Designing a small binder for a tetracycline repressor-like domain

The target is the tetracycline repressor-like C-terminal domain-containing protein of Micromonospora sp. KC213, and the sequence shown may be just one domain of it. Its binding site is formed mostly by helices. The binder has 64 residues, with two helices joined by a loop.

Target: MFVDVGEGGQPALSVLLRAAPTHGDATERLQGVFDRQFLPVFRAAYPDQPDIDQRAALVFSQTIGMAYCRYLLRLEPLASMDKNAVHQAIAGVIRHFLTEPIAGPASDSM

Starting binder: MSEEELLERLERLREKAREELQEYIKNVKNPESGGKLVYSLFGYLVTILRAEDLEEYRRILEED

Here is the predicted structure of the unmutated complex.
């Protein structure tokens, strides 16, 4: 079941992302959104994953980055790519961050 | 509708979006859910940012 706010123009997101590089209040708000709203979802889904905070941060960066480049900046060819194709590609990256090693050499004792 | 009612409705939408996202990230290894995973991520991000912006906007308007 999808929520009503999943698609379409998102002026609040656009304004915040445009301000963040040059305005400290916008950066602080994004940090707060990550800490209070985004990260807890990942901690709840993976309560026994010791590096879940770092993984969630990587997921956040990809989600924000894709939205920024595709919808705010409208960079080509990303802005014109089929939405389903973009979502599948980004899902693969997110899956990697959540399920594969993300740091240097691992002591693999699995 | 009152500001209080609007904030409560946004909170319920946020909680619903959060629960849906959590289910998709629990099932992240399922390739069939990839498009829905990204869609739910954007939906949740929009709901949490929109609620924060509305609260800030309300404070600015009440200043006058």

All structures here are computer models, and every effect on binding is predicted from them rather than measured. Each step mutates the parent sequence, meaning the best binder so far. When mutations come together, their individual effects remain uncertain.

1. What affinity change is expected from Q22L with L49F? An increase, so this becomes the parent sequence. In helix 1, L22 keeps glutamine's contacts with target A44 and A45 and adds V41. In helix 2, F49 retains target L13 and V33 and also reaches L16 and L30. Fuller coverage of these nonpolar patches probably helps.

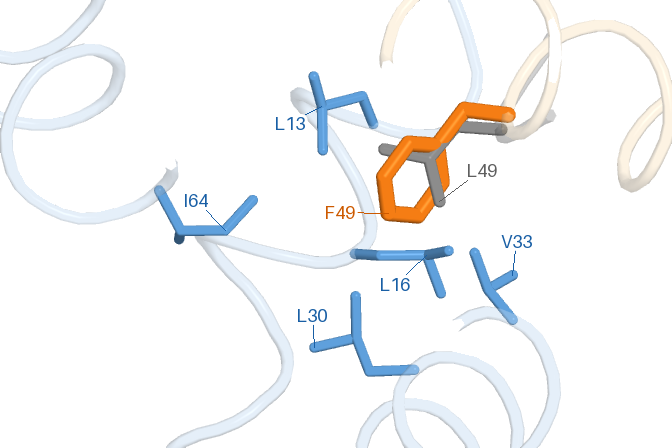
L49F beside target L13, L16, L30, V33 and I64, with the old side chain gray, the new one orange and target residues blue. In every panel, a dashed line is a polar contact in that particular model; some don't hold up in repeat predictions, and the text doesn't count them.

2. Can the I25L, F49M variant out-bind the parent sequence? It is predicted to, and both mutations carry forward. L25 trades packing against target Y46 for V41, keeping its backbone hydrogen bond to Y46. M49 gives up target L13 and L16 for S14 while holding L30 and V33. Shape and flexibility may matter more here than bulk.

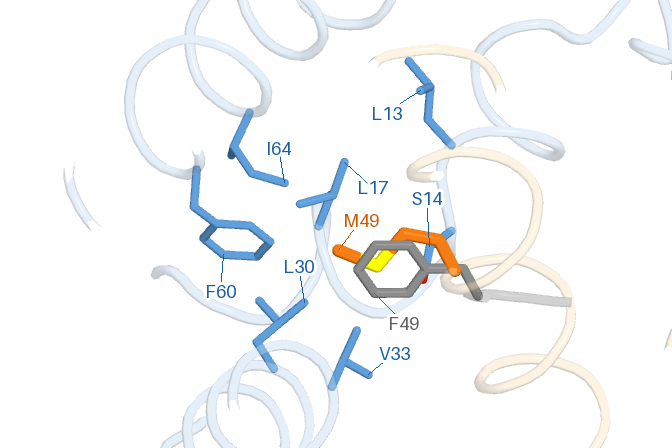
F49M with target L13, S14, L30, V33 and F60.

3. If you tried L13W, L37Y and R59H, what would you anticipate? A large predicted decline. Y37 goes from leucine's grazing of target I94 to packing against A91, I94 and R95, with hydrogen bonds to the A91 and R95 backbone. H59 removes a like charge near target R29, and binder position 13 stays off the interface. These seemingly favorable contacts do not explain the result.

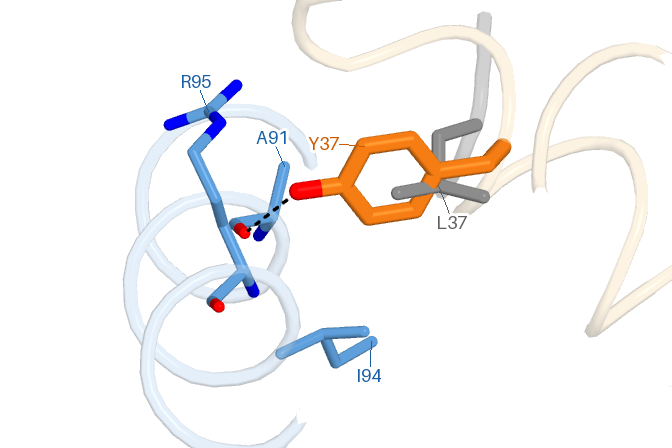
L37Y with target A91, I94 and R95.

4. Does binding survive V28Y and L45T intact? No, it weakens sharply in the model, which cannot place the binder reliably. Previously, the binder's loop residue V28 lay against target R95, L98 and T99, and its L45 against target I64. Tyrosine may crowd the loop, or small, polar threonine may poorly cover a nonpolar surface.

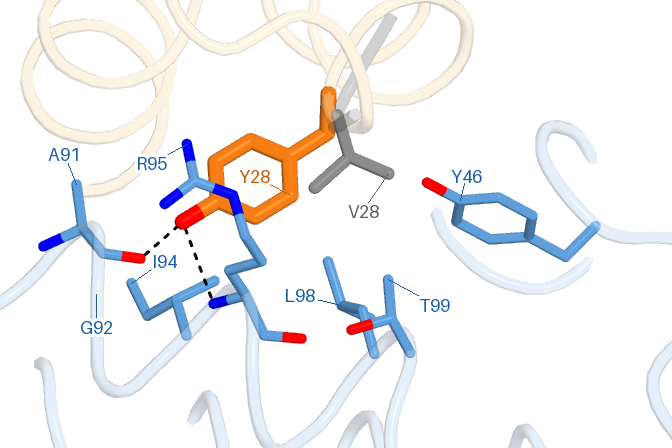
V28Y with target Y46, R95, L98 and T99.

5. Do L21M and N30S hurt binding? Yes, predicted binding suffers badly. M21 keeps leucine's contact with target V41 and adds F42, while loop position 30 still only brushes target R95. Binder V28, I48 and E56 each lose a contact, but nothing clearly accounts for so large a drop.

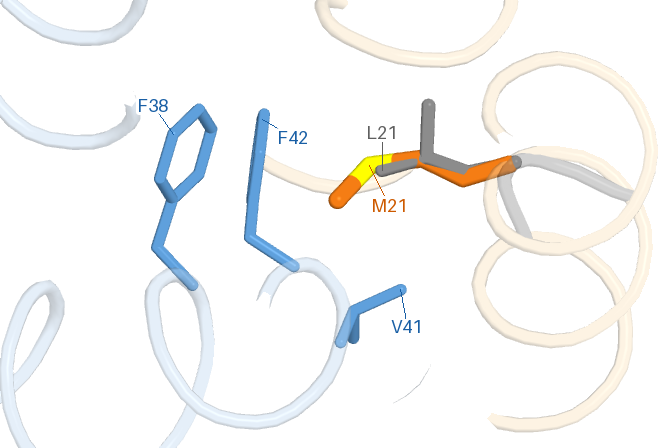
L21M with target F38, V41 and F42.

6. Does combining K29E, G35P and L41I raise, lower or preserve binding? It lowers it, by prediction. E29 still meets target T99, and P35 now touches target Q88. I41 keeps target F38 and I94 and gains T63, but loses F42 and V59. Isoleucine branches nearer the backbone than leucine and may fit this hydrophobic pocket less well.

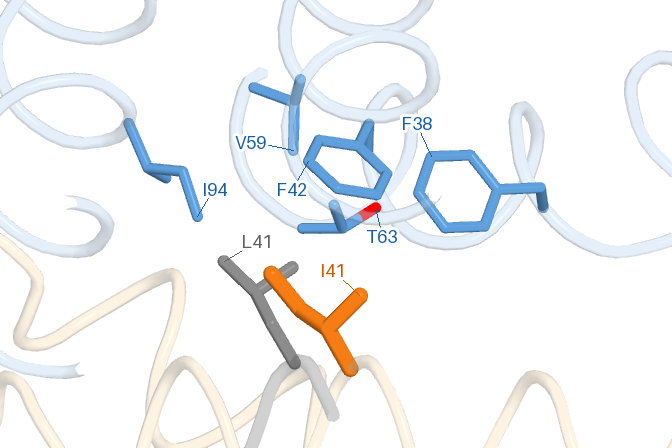
L41I with target F38, F42, V59, T63 and I94.

7. How is affinity expected to change with R14W and R50L? It falls steeply. W14 packs against and hydrogen-bonds to target Q37, which arginine scarcely reached, while L50 loses the contact with target A12. Replacing two charged residues with nonpolar ones may suit the interface rim poorly, though the cause is unclear.

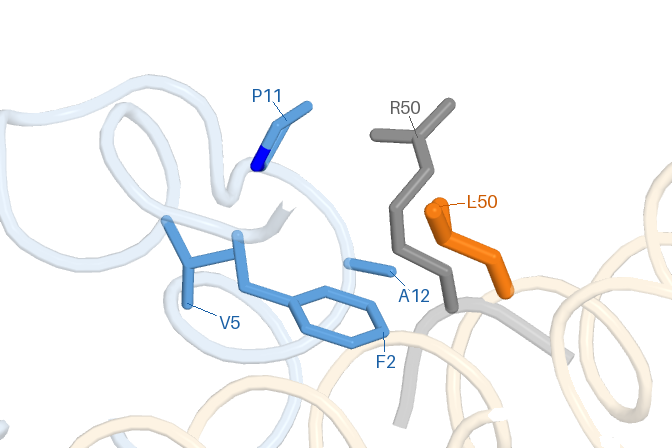
R50L with target F2, V5, P11 and A12.

8. Can the L21I, L41A variant beat the parent sequence? No, it is predicted to fall far short, with no dependable bound arrangement. Binder L21 had rested on target V41, and binder L41 on target F38, F42, V59 and I94. Alanine would leave much of that pocket empty, the likelier culprit.

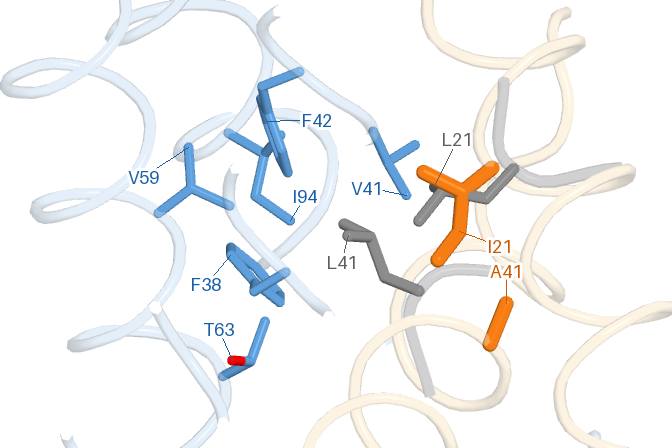
L41A and L21I with target F38, V41, F42, V59 and I94.

9. What would you anticipate from K29E, G35P and I48T? A decline in modelled binding. E29 and P35 make the same contacts as in step 6. T48 retains target Q37 but loses V33 and F38, consistent with threonine being smaller and more polar than isoleucine. The two repeated mutations could also be responsible.

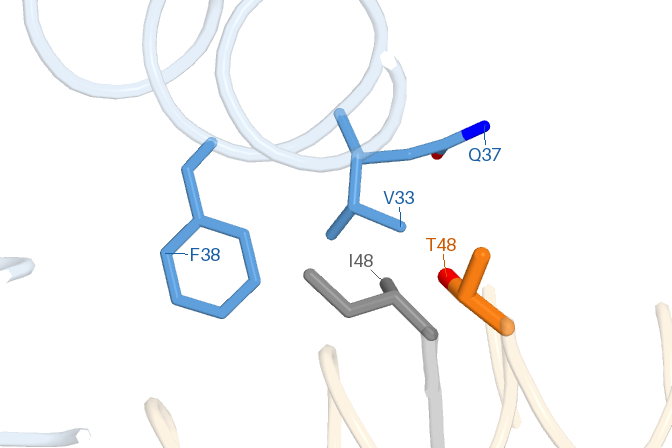
I48T with target V33, Q37 and F38.

10. Does binding survive R14K, F42M and V46A intact? Yes, it is predicted to improve, giving a new parent sequence. In helix 2, M42 keeps target M66 and A67, loses T63, and gains F2 and Y71. A46 meets target F2, whereas valine only skimmed A12. K14 remains marginal beside target Q37. A flexible chain with a small neighbor plausibly accommodates the target's aromatic rings.

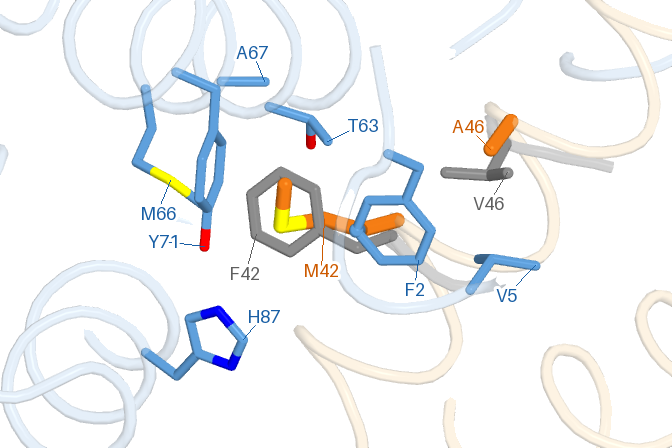
F42M and V46A with target F2, T63, M66, A67 and Y71.

11. Do K14R, P31M and V38P harm binding? Yes, severely in the prediction, and the binder shifts position. R14 packs against target Q37 and M31 makes a backbone hydrogen bond to target R95, but P38 loses valine's hold on target H87, I90 and A91. Proline cannot donate a backbone hydrogen bond and may distort helix 2.

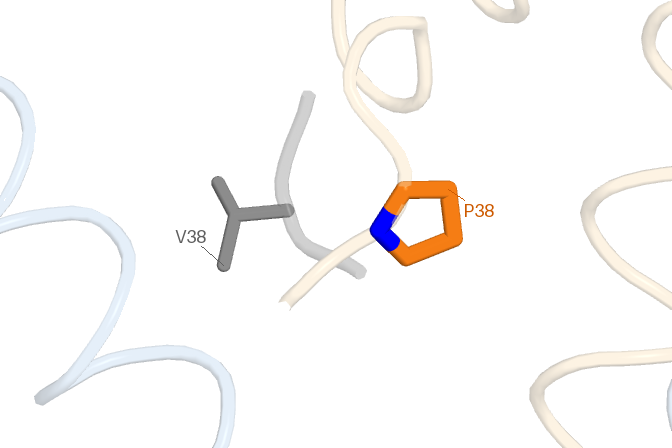
V38P, with the old binder overlaid on the new pose and no target residue near enough to draw.

12. Does K29E with D53S raise, lower or preserve binding? The model says it lowers it. E29 stays against target T99, but S53 loses aspartate's salt bridge to target R29 and most of its contact with A12. Losing that charge pair is a plausible cost, although K29E also accompanied the declines in steps 6 and 9.

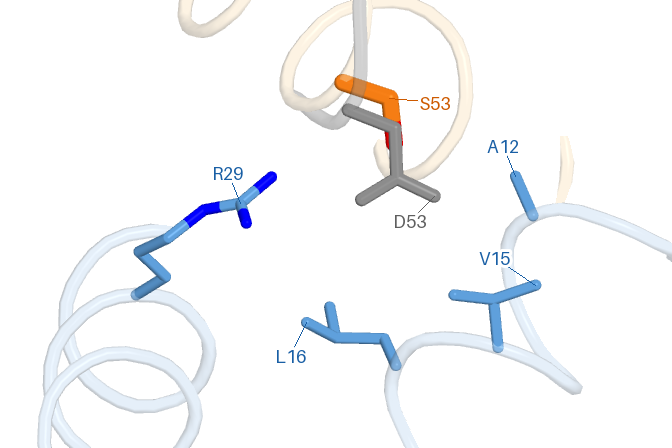
D53S with target A12, V15, L16 and R29.

13. What affinity change is expected from V28A and Y57E? None to speak of, and the parent sequence stays. A28 keeps target L98 but loses both packing and a backbone hydrogen bond with R95. Binder position 57 has no lasting target contact either way. The loop's grip on target R95 therefore seems dispensable here.

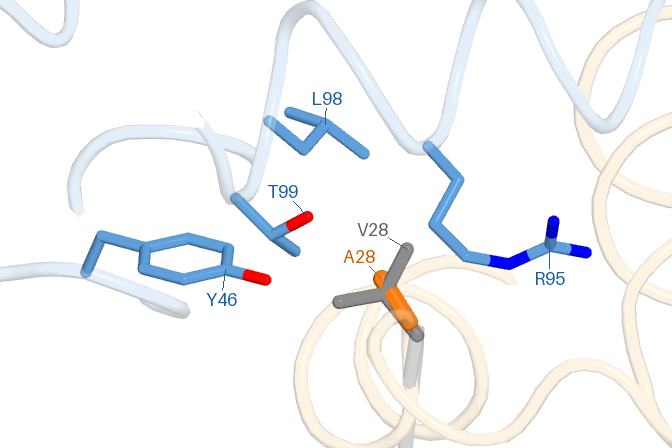
V28A with target Y46, R95, L98 and T99.

14. Can the L22M, R50W variant out-bind the parent sequence? No, its predicted binding falls short. M22 preserves leucine's contacts with target V41, A44 and A45. W50 leaves target A12 for F2 and L16, while binder M42 and A46 both lose F2. Tryptophan may compete for that ring, though this contact also vanishes harmlessly in step 13.

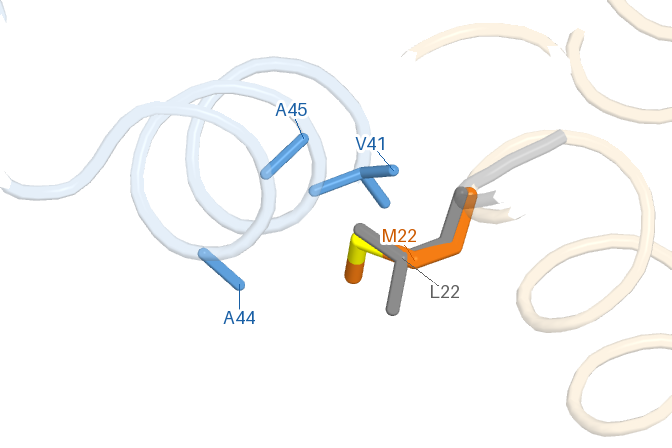
L22M with target V41, A44 and A45.

15. If you tried Y39F and L41I, what would you anticipate? A predicted decline. F39 lacks tyrosine's hydroxyl and its faint contact with target F2, still just brushing H87. I41 again loses target F42 and V59. Seeing this with different companion mutations strengthens the inference that the pocket prefers leucine.

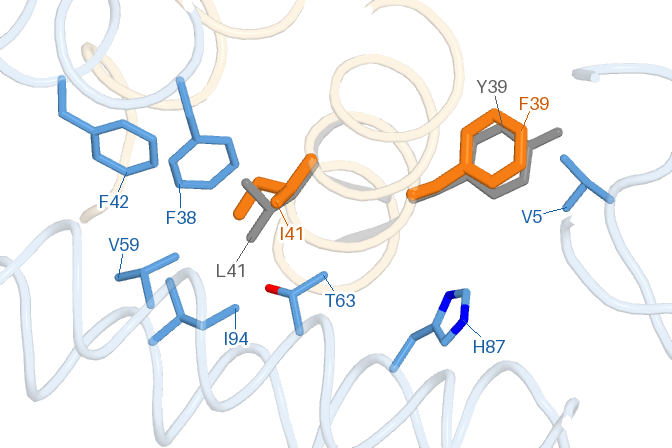
L41I and Y39F with target F38, F42, V59, H87 and I94.

16. Does binding survive K14L, L41V and M49H intact? No, modelled binding weakens greatly. L14 remains at the fringe of target Q37. Shorter V41 loses target F42, V59 and I94. H49 meets target A12 and hydrogen-bonds to the L13 backbone, but abandons L30 and F60. One polar bond probably cannot repay the lost hydrophobic packing.

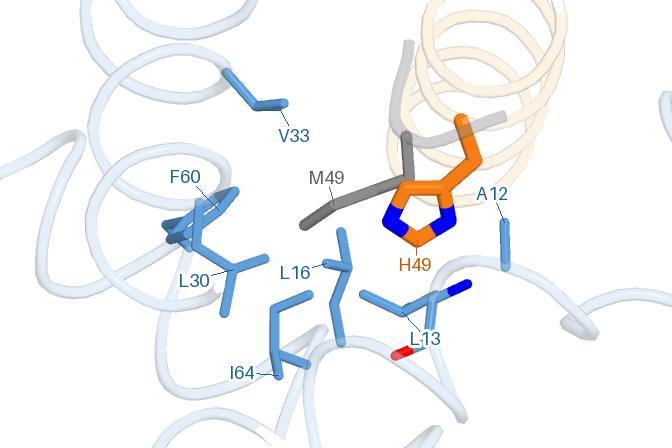
M49H with target A12, L13, L30, V33 and F60.

17. Do A46V and E52Y hurt binding? Yes, predicted binding suffers heavily. V46 leaves target F2 and only grazes V5 and G9. Y52 keeps target R29 but loses V33. Removing a negative charge near target R29 and R36 may be costly, and valine may crowd the spot that alanine fits.

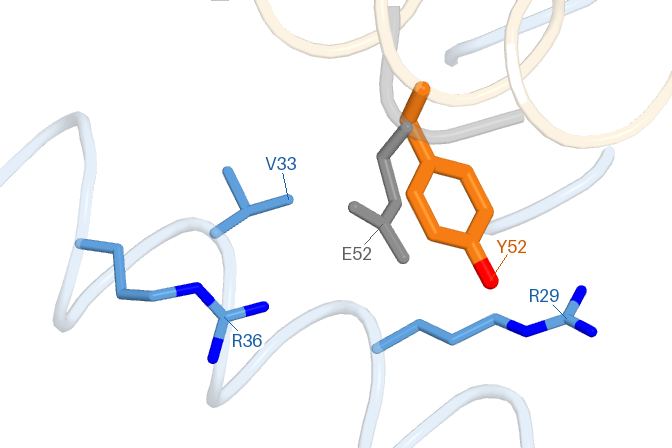
E52Y with target R29, V33 and R36.

18. Does L22E with L25I raise, lower or preserve binding? It is predicted to lower it. I25 keeps leucine's contacts and adds target L98, but E22 loses target V41 and A44, retaining only A45. A charged side chain likely suits this nonpolar patch poorly.

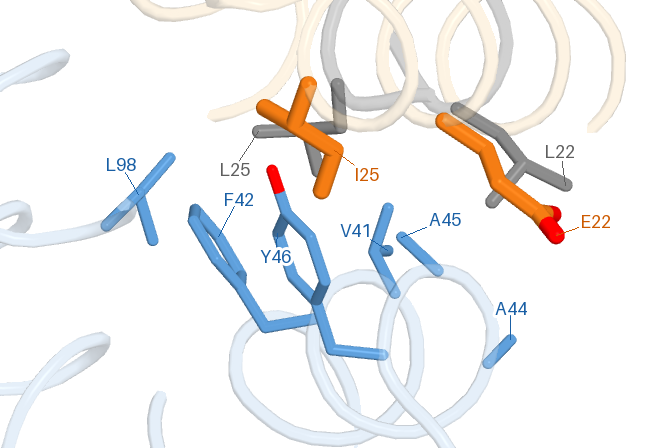
L25I and L22E with target V41, F42, A44, A45, Y46 and L98.

The best design comes from step 10 and carries R14K, Q22L, I25L, F42M, V46A and L49M. It is predicted to bind far better than the starting binder, with a confidently modelled interface.

Final binder: MSEEELLERLERLKEKAREELLEYLKNVKNPESGGKLVYSLMGYLATIMRAEDLEEYRRILEED

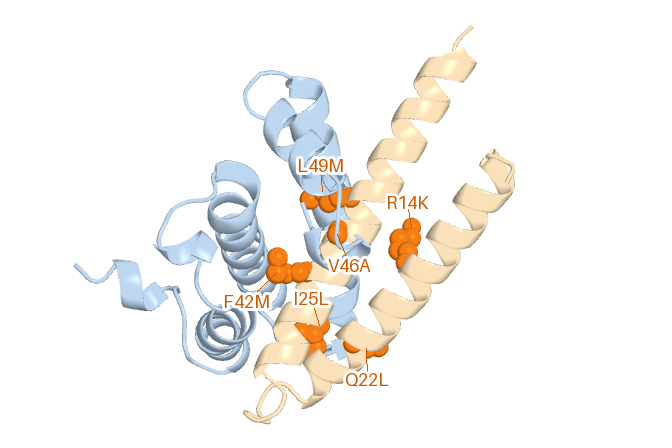
The final complex, with the target pale blue, the binder pale orange and side chains that differ from the start as orange spheres.

The predictions favor a hydrophobic face on binder helix 2. It has valine at 38 against target H87, I90 and A91, leucine at 41 in the pocket lined by target F38, F42, V59 and I94, and aliphatic side chains at 45 and 48. Flexible methionines suit position 42, near target M66, A67 and Y71, and position 49, near target L13, L30 and F60, with small alanine at 46. On helix 1, leucines at 21, 22 and 25 cover target V41, F42, A44 and A45. At the rim, the favored binder keeps acidic E52 and D53 beside target R29.

The predictions argue against shortening or reshaping binder L41, placing proline at 38, putting polar residues at 22, 45, 48 or 49, and adding bulky aromatics around the edge. These preferences are inferred from combined mutations, and extra contacts alone do not guarantee better predicted binding.